# Editing a nanobody against a LysM domain protein

The target is a LysM peptidoglycan-binding domain-containing protein from Bacillaceae.

Target sequence: MERLYTHSIQPGDDYWILAQRYNTTVNHILALNPFVNPNHLYIGQQISIPISENITRQPEHCISQAEVDYRNDMRSLWEEHVAWTRMAIISLTFNLPDIEFVLKRLLLNATDMGKLQNQYSHLIYHGKLFKVI

Starting nanobody, numbered sequentially along the chain: QVQLQESGGGLVQAGGSLRLSCAASGSTLSIFGAGWYRQAPGKEREQVAGITRDGKPAYADSVKGRFTISRDNDTVYLQMNSLKPEDTAVYYCAARLRDSDYWDYGSGYWGQGTQVTVSS

Predicted structure:
């Protein structure tokens, strides 16, 4: 049903744009290109994209699968962020001995949010917004 | 150490079948995506099939309808049916491995290759 299509990277391409064009997701393109670094694409670089029989241009207002995956992954990271923020408030309020560990873990969560945003460059607000917390 | 280990290659008559397996070991990382590649003598390595983390397969036109890629937890399979002499090549597994507990795009790894020979 789905075919491996070889796409040559053009100026302005990233996985988000290609996912929209070919009605697929950034995660699917990542999965099919194990040796390609999505943050360092080169013009003329060849990547494999899964395409289906029904290659139809999507309407402007449809939410693509790539956007759904981004929203789901970011929601999971934000839920984690809320949990660690609550732990930090508790540890600070009660002066608990785990304060340093909790704050380090919260920072790791912010770093993970930044990595996710880099993969979806057209949806970015920088990881700086998430690291302040 | 992360290792991808292929198995299941060998010699088979035309029209026959083989099943290749690829297992990831030596890591707590999980297979985010995987594929099979092949390289015949004197030819460029080509992607034959790939499978996404949610199990959706994609195939090169040359093998579509004859080969089936699948996966379970830590193993990726390639069922090869109706084999032709033109399918003779070294088959390589490749996978992108990622920590399932952390967001990351993961790193790619090759297997060592397994010979498939199809005799007429």

All structures and binding outcomes here are computed, not measured.

## 1. A95P

The binder's Ala95, in CDR3, only grazes the target's Pro34. True or false: A95P strengthens predicted binding?

False; predicted binding gets weaker, and the starting design stays. The variant cannot be placed reliably on the target. Proline may distort the backbone beside the binder's Arg96, which hydrogen-bonds to the target's backbone around Pro34.

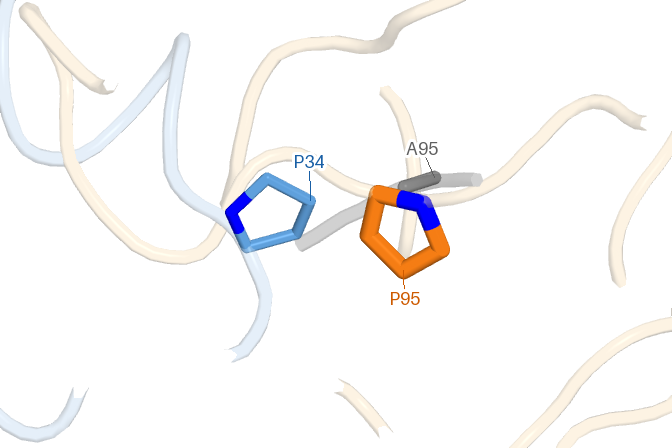
A95P laid onto the earlier pose near target Pro34, with the old side chain gray, the new one orange and target residues blue. The close-ups each come from a single predicted structure, whose polar contacts are dashed; only those that persist from model to model count as bonds in the text.

## 2. A58R/G108A

The binder's Ala58 (CDR2) rests against target Glu2 and Leu4, and Gly108 (CDR3) shares a backbone hydrogen bond with target Pro34. Is A58R/G108A expected to enhance or reduce affinity?

It is expected to reduce it, so both edits are dropped. The binding position is again uncertain. Either larger side chain might crowd a close approach to the target.

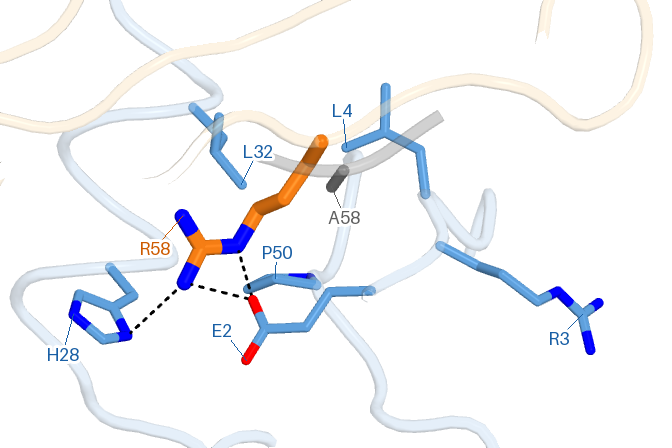
A58R with target Glu2, Arg3, Leu4, His28, Leu32 and Pro50.

## 3. T52Q/R53F

In CDR2, Thr52 lies against target His28 and Ala31, while Arg53 brushes target Asn27 and Asp73. What does T52Q/R53F do to predicted affinity?

It leaves it about the same, and the starting design stays. Gln52 adds a hydrogen bond to target Glu2 and contact with Leu32, while Phe53 settles on target Asn27 and His28. CDR3 loses contact with target Leu108 and Leu116, which may offset these gains.

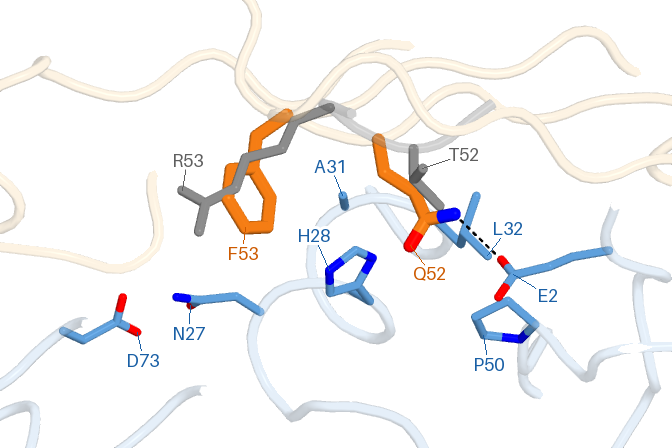
T52Q/R53F with target residues including Glu2, Asn27, His28, Ala31 and Leu32.

## 4. K56M

The binder's Lys56, in CDR2, leans on target His28. Is K56M tolerated without loss of predicted affinity?

Yes, and predicted affinity even improves, making this the best design so far. Met56 keeps His28 and also reaches target Glu2 and Pro50, while the binder's Thr52 picks up Leu32. A flexible, uncharged side chain probably suits this partly nonpolar patch better than lysine, whose charge is costly to bury.

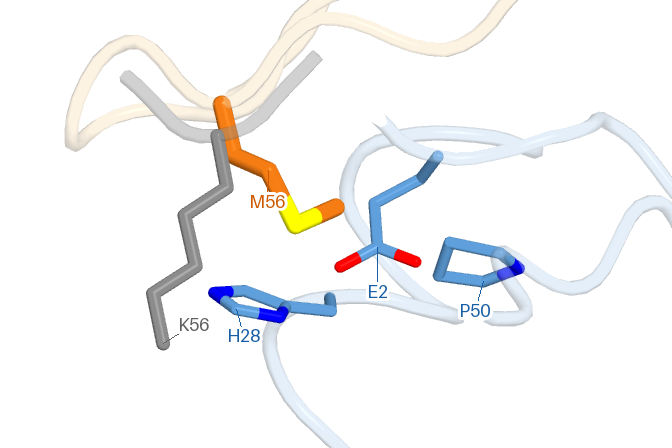
K56M with target Glu2, His28 and Pro50.

## 5. R53G/P57A

In CDR2, Arg53 now only skims target Ala31, and Pro57 skims target Glu2. True or false: R53G/P57A strengthens predicted binding?

True, predicted binding improves, and both edits join K56M. Gly53 makes no lasting contact, but Ala57 forms a backbone hydrogen bond with target Glu2, while the binder's Gly108 loses its bond to Pro34. Replacing proline frees a backbone NH and may help CDR2 pair with the target's first strand, though either edit could be responsible.

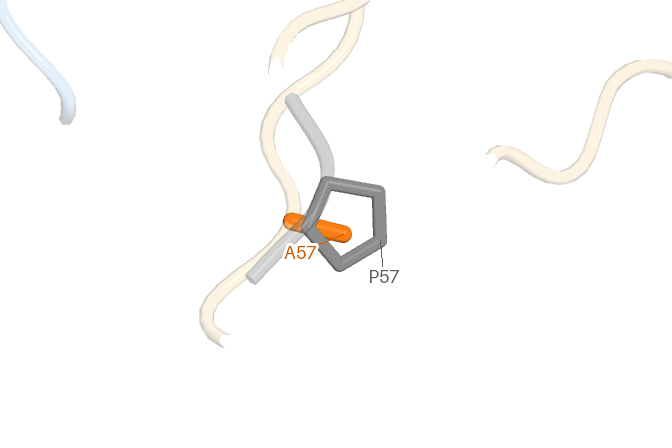
P57A, with no target residue close enough to be drawn.

## 6. A94P

The binder's Ala94, at the base of CDR3, touches target Phe35. Is A94P expected to be affinity-enhancing or affinity-reducing?

It is expected to be reducing, so design 5 remains the best so far. Pro94 touches both Pro34 and Phe35 of the target, so lost contact is not the explanation. The ring may strain the strand leading into CDR3.

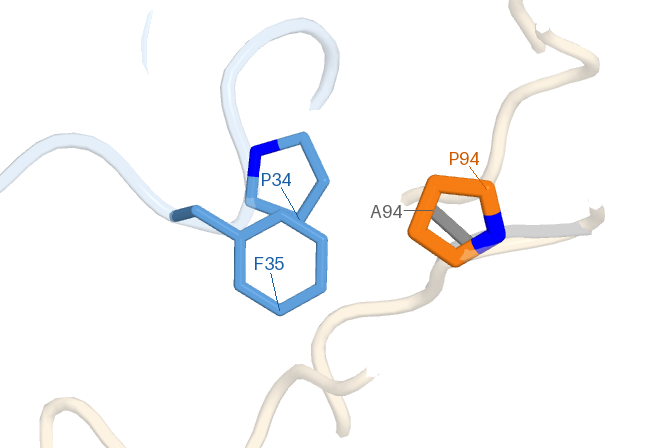
A94P with target Pro34 and Phe35, the old binder laid onto the new pose.

## 7. Y102D

The binder's Tyr102, in CDR3, sits on target Leu108. What does Y102D do to predicted affinity?

It leaves it essentially unchanged, and the edit is not kept. Asp102 forms a salt bridge with target Lys115 but also lies near the like-charged target Asp112. Attraction and repulsion may roughly cancel.

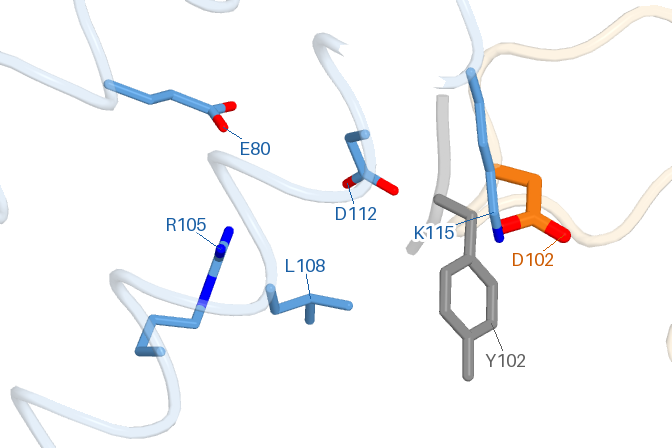
Y102D with target Glu80, Arg105, Leu108, Asp112 and Lys115.

## 8. A58L/W103H

The binder's Ala58 contacts target Glu2 and Leu4, and Trp103 (CDR3) currently rests on target Asp73 and Leu77. Is A58L/W103H tolerated without loss of predicted affinity?

No, predicted affinity falls sharply, and both edits are dropped. Leu58 additionally reaches target Arg3, Leu32 and Pro50, but the binder's Ala57 and Tyr59 lose their backbone bonds to Glu2. His103 has no stable partner. Leucine may wedge the paired strands apart, although its effect cannot be separated from that of removing tryptophan.

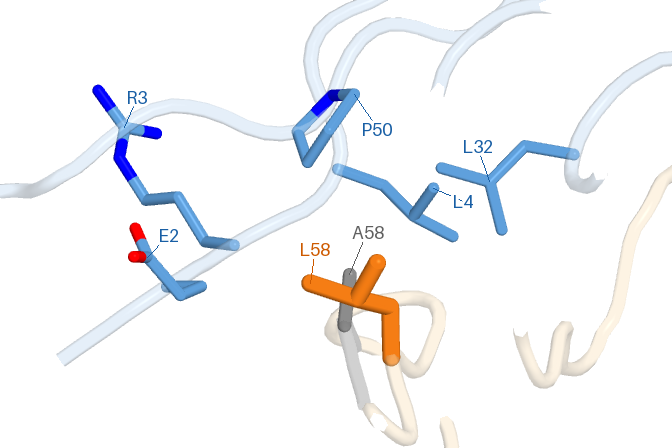
A58L with target Glu2, Arg3, Leu4, Leu32 and Pro50.

## 9. Y59F/A94I

The binder's Tyr59 (CDR2) touches target Met1 and makes backbone hydrogen bonds with Glu2 and Leu4, while Ala94 meets target Phe35. True or false: Y59F/A94I strengthens predicted binding?

False; predicted binding weakens, so neither edit is kept. Phe59 preserves the tyrosine's contacts, and Ile94 adds target Pro34, as proline did. This hints that position 94 has little room beyond alanine, though the lost tyrosine hydroxyl could also matter.

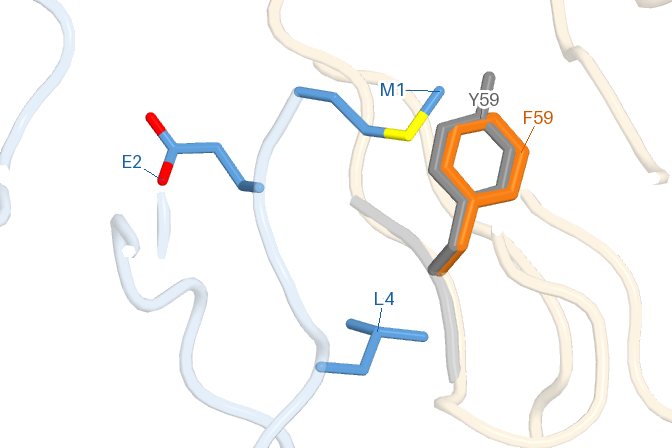
Y59F with target Met1, Glu2 and Leu4, the old binder laid onto the new pose.

## 10. F32T

The binder's Phe32, in CDR1, covers Asn27, Leu30 and Ala31 on a target helix. Should F32T be expected to enhance or reduce affinity?

The prediction is a reduction, and Phe32 stays. Thr32 just reaches target Ala31. It is probably too short and polar to replace a broad aromatic ring on this helix face.

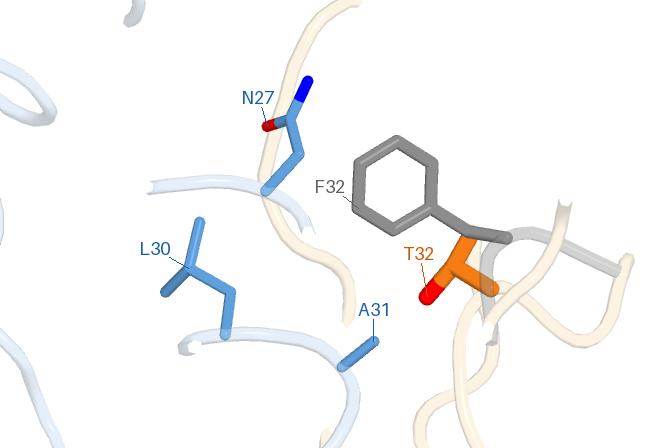
F32T with target Asn27, Leu30 and Ala31.

## 11. M56R/A95G

The binder's Met56 contacts target Glu2, His28 and Pro50, and Ala95 grazes target Pro34. What does M56R/A95G do to predicted affinity?

It lowers it, and both edits are discarded. Arg56 gains a salt bridge to target Glu2 and keeps His28 but lets go of Pro50, and the binder's Ala57 loses its backbone bond to Glu2. Gly95 still grazes Pro34. The result fits the earlier preference for methionine over lysine, but glycine may also loosen the base of CDR3.

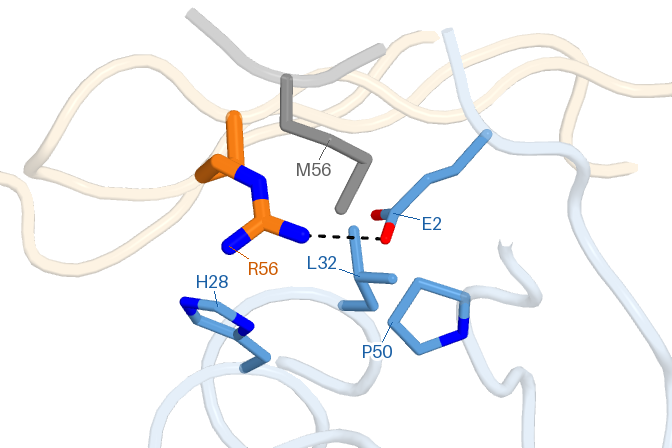
M56R with target Glu2, His28, Leu32 and Pro50.

## 12. D101Y/Y109Q

In CDR3, Asp101 lightly touches target Glu80 and Arg105, and Tyr109 lightly touches target Phe35. Is D101Y/Y109Q tolerated without loss of predicted affinity?

No, predicted affinity drops, so design 5 stands. Tyr101 finds no steady partner, and Gln109 remains marginal at Phe35. Elsewhere the binder gains contacts with target Asn37 and Pro34, but its Arg96 loses a hydrogen bond to the Leu30 backbone and its Trp103 leaves Asp73. The edits may act indirectly by reshaping the loop.

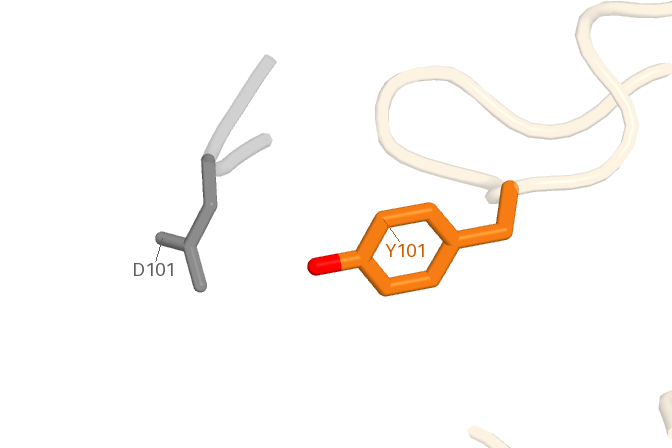
D101Y, the old binder laid onto the new pose, with no target residue close enough to be drawn.

## 13. A95L/S107G

The binder's Ala95 and Ser107, both in CDR3, sit at the fringe of target Pro34. True or false: A95L/S107G strengthens predicted binding?

False; binding is predicted to weaken, and the pair is dropped. Neither new residue makes more of Pro34, and the binder's Arg96 again loses its bond to the target's Leu30 backbone. Either edit might shift the loop that holds this arginine in place.

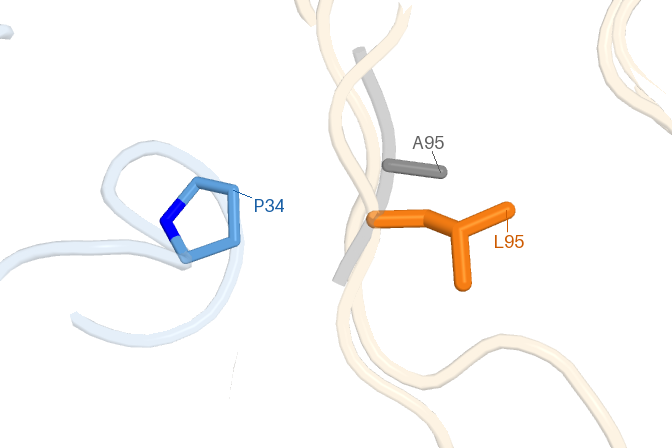
A95L with target Pro34.

## 14. G50S/D101L

The binder's Gly50 (CDR2) brushes target Leu4 and Leu32, while Asp101 brushes target Glu80 and Arg105. Is G50S/D101L expected to be affinity-enhancing or affinity-reducing?

It is expected to be neither, so design 5 stays. Ser50 presses against target Leu32 as the binder's Thr52 loses that contact, which looks like an even trade. Leu101 hydrogen-bonds to target Arg105 through its backbone, with no evident net benefit.

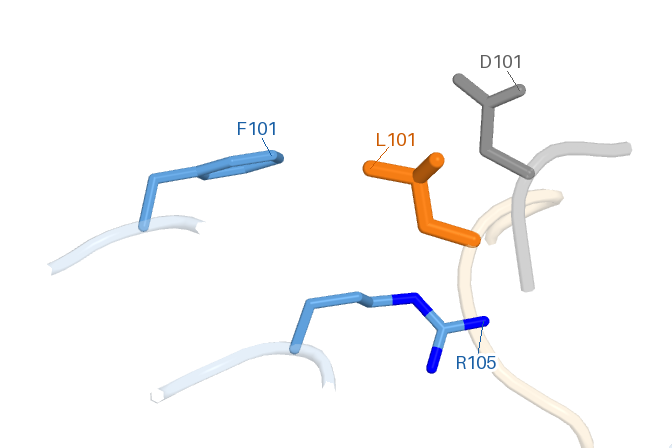
D101L with target Phe101 and Arg105.

## 15. T52A/Y59S

The binder's Thr52 contacts target His28, Ala31 and Leu32, and Tyr59 touches target Met1 while pairing with the Glu2 and Leu4 backbone. What does T52A/Y59S do to predicted affinity?

It raises it, and both edits enter the best design so far. Ala52 only grazes His28 and Ala31, while Ser59 keeps Met1 and the backbone bonds. The binder's Met56 now reaches target Leu32, its Thr68 replaces Lys64 against Met1, and its Trp103 gains Lys115. Smaller side chains may let CDR2 settle more comfortably, but neither edit can be credited alone.

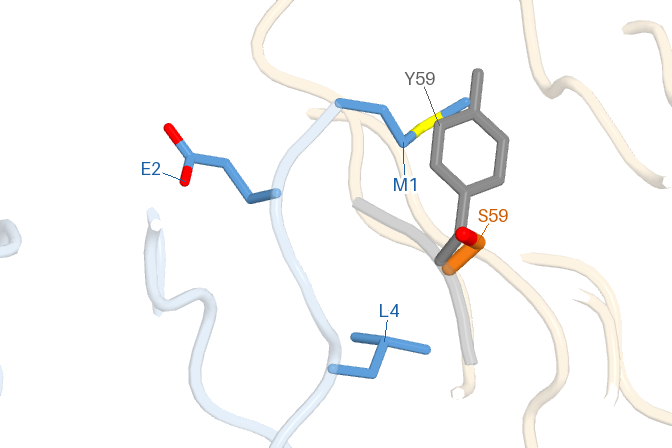
Y59S with target Met1, Glu2 and Leu4.

## 16. W103F

The binder's Trp103 now lies against target Leu77, Asp112, Lys115 and Leu116. Is W103F tolerated without loss of predicted affinity?

Yes, predicted affinity is about unchanged, though the edit is not kept. Phe103 holds no steady contact, so the contacts do not explain the result. Tryptophan's partners vary between designs, suggesting that this part of the interface is loosely defined.

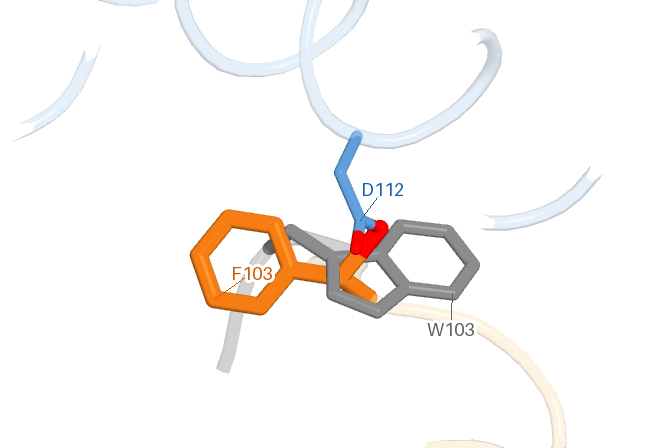
W103F with target Asp112, the old binder laid onto the new pose.

## What does this target want from a binder?

The best design overall is design 15, carrying T52A/R53G/K56M/P57A/Y59S, all in CDR2. It is predicted to bind far better than the start, with moderate confidence in the modelled interface.

Final sequence: QVQLQESGGGLVQAGGSLRLSCAASGSTLSIFGAGWYRQAPGKEREQVAGIAGDGMAASADSVKGRFTISRDNDTVYLQMNSLKPEDTAVYYCAARLRDSDYWDYGSGYWGQGTQVTVSS

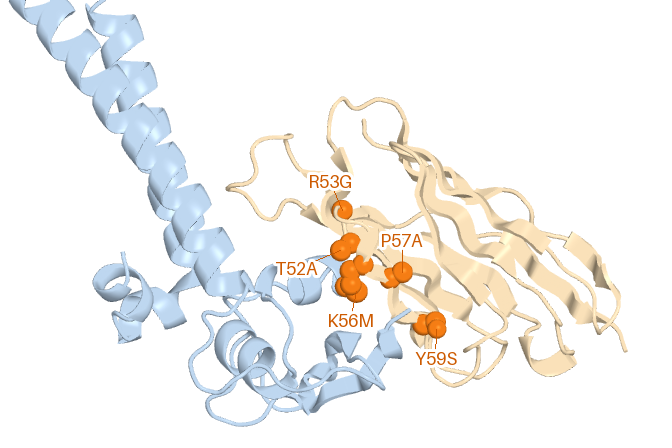
The final complex, with the target pale blue, the binder pale orange and side chains that differ from the start as orange spheres.

The predictions favor a CDR2 that pairs backbone to backbone with the target's first strand, through binder positions 57 and 59 against target Glu2 and Leu4. Small residues suit this stretch: Ala57, Ala58 and Ser59. Position 56 favors uncharged, flexible methionine, spanning target Glu2, His28, Leu32 and Pro50. From the framework, the binder's Gln47 hydrogen-bonds to target Leu32 and Ser48, and Asp61 forms a salt bridge with target Arg3, though neither was varied.

On the target's helix and the following loop, the predictions favor a large nonpolar ring at binder position 32 and alanine at 94 and 95. Beside these, the binder's Arg96, also never varied, bonds to the backbone of target Leu30, Asn33, Pro34 and Val36, and its Trp110 rests on Phe35. Binder positions 102 and 103 appear more forgiving.

The predictions argue against proline at binder position 94 or 95 and threonine at 32. With less certainty, since those edits came in pairs, they also disfavor bulk at 58 or 94, other replacements at 95, and arginine at 56. Extra contacts or a new salt bridge do not by themselves improve predicted binding, least of all when backbone hydrogen bonds are lost along the way.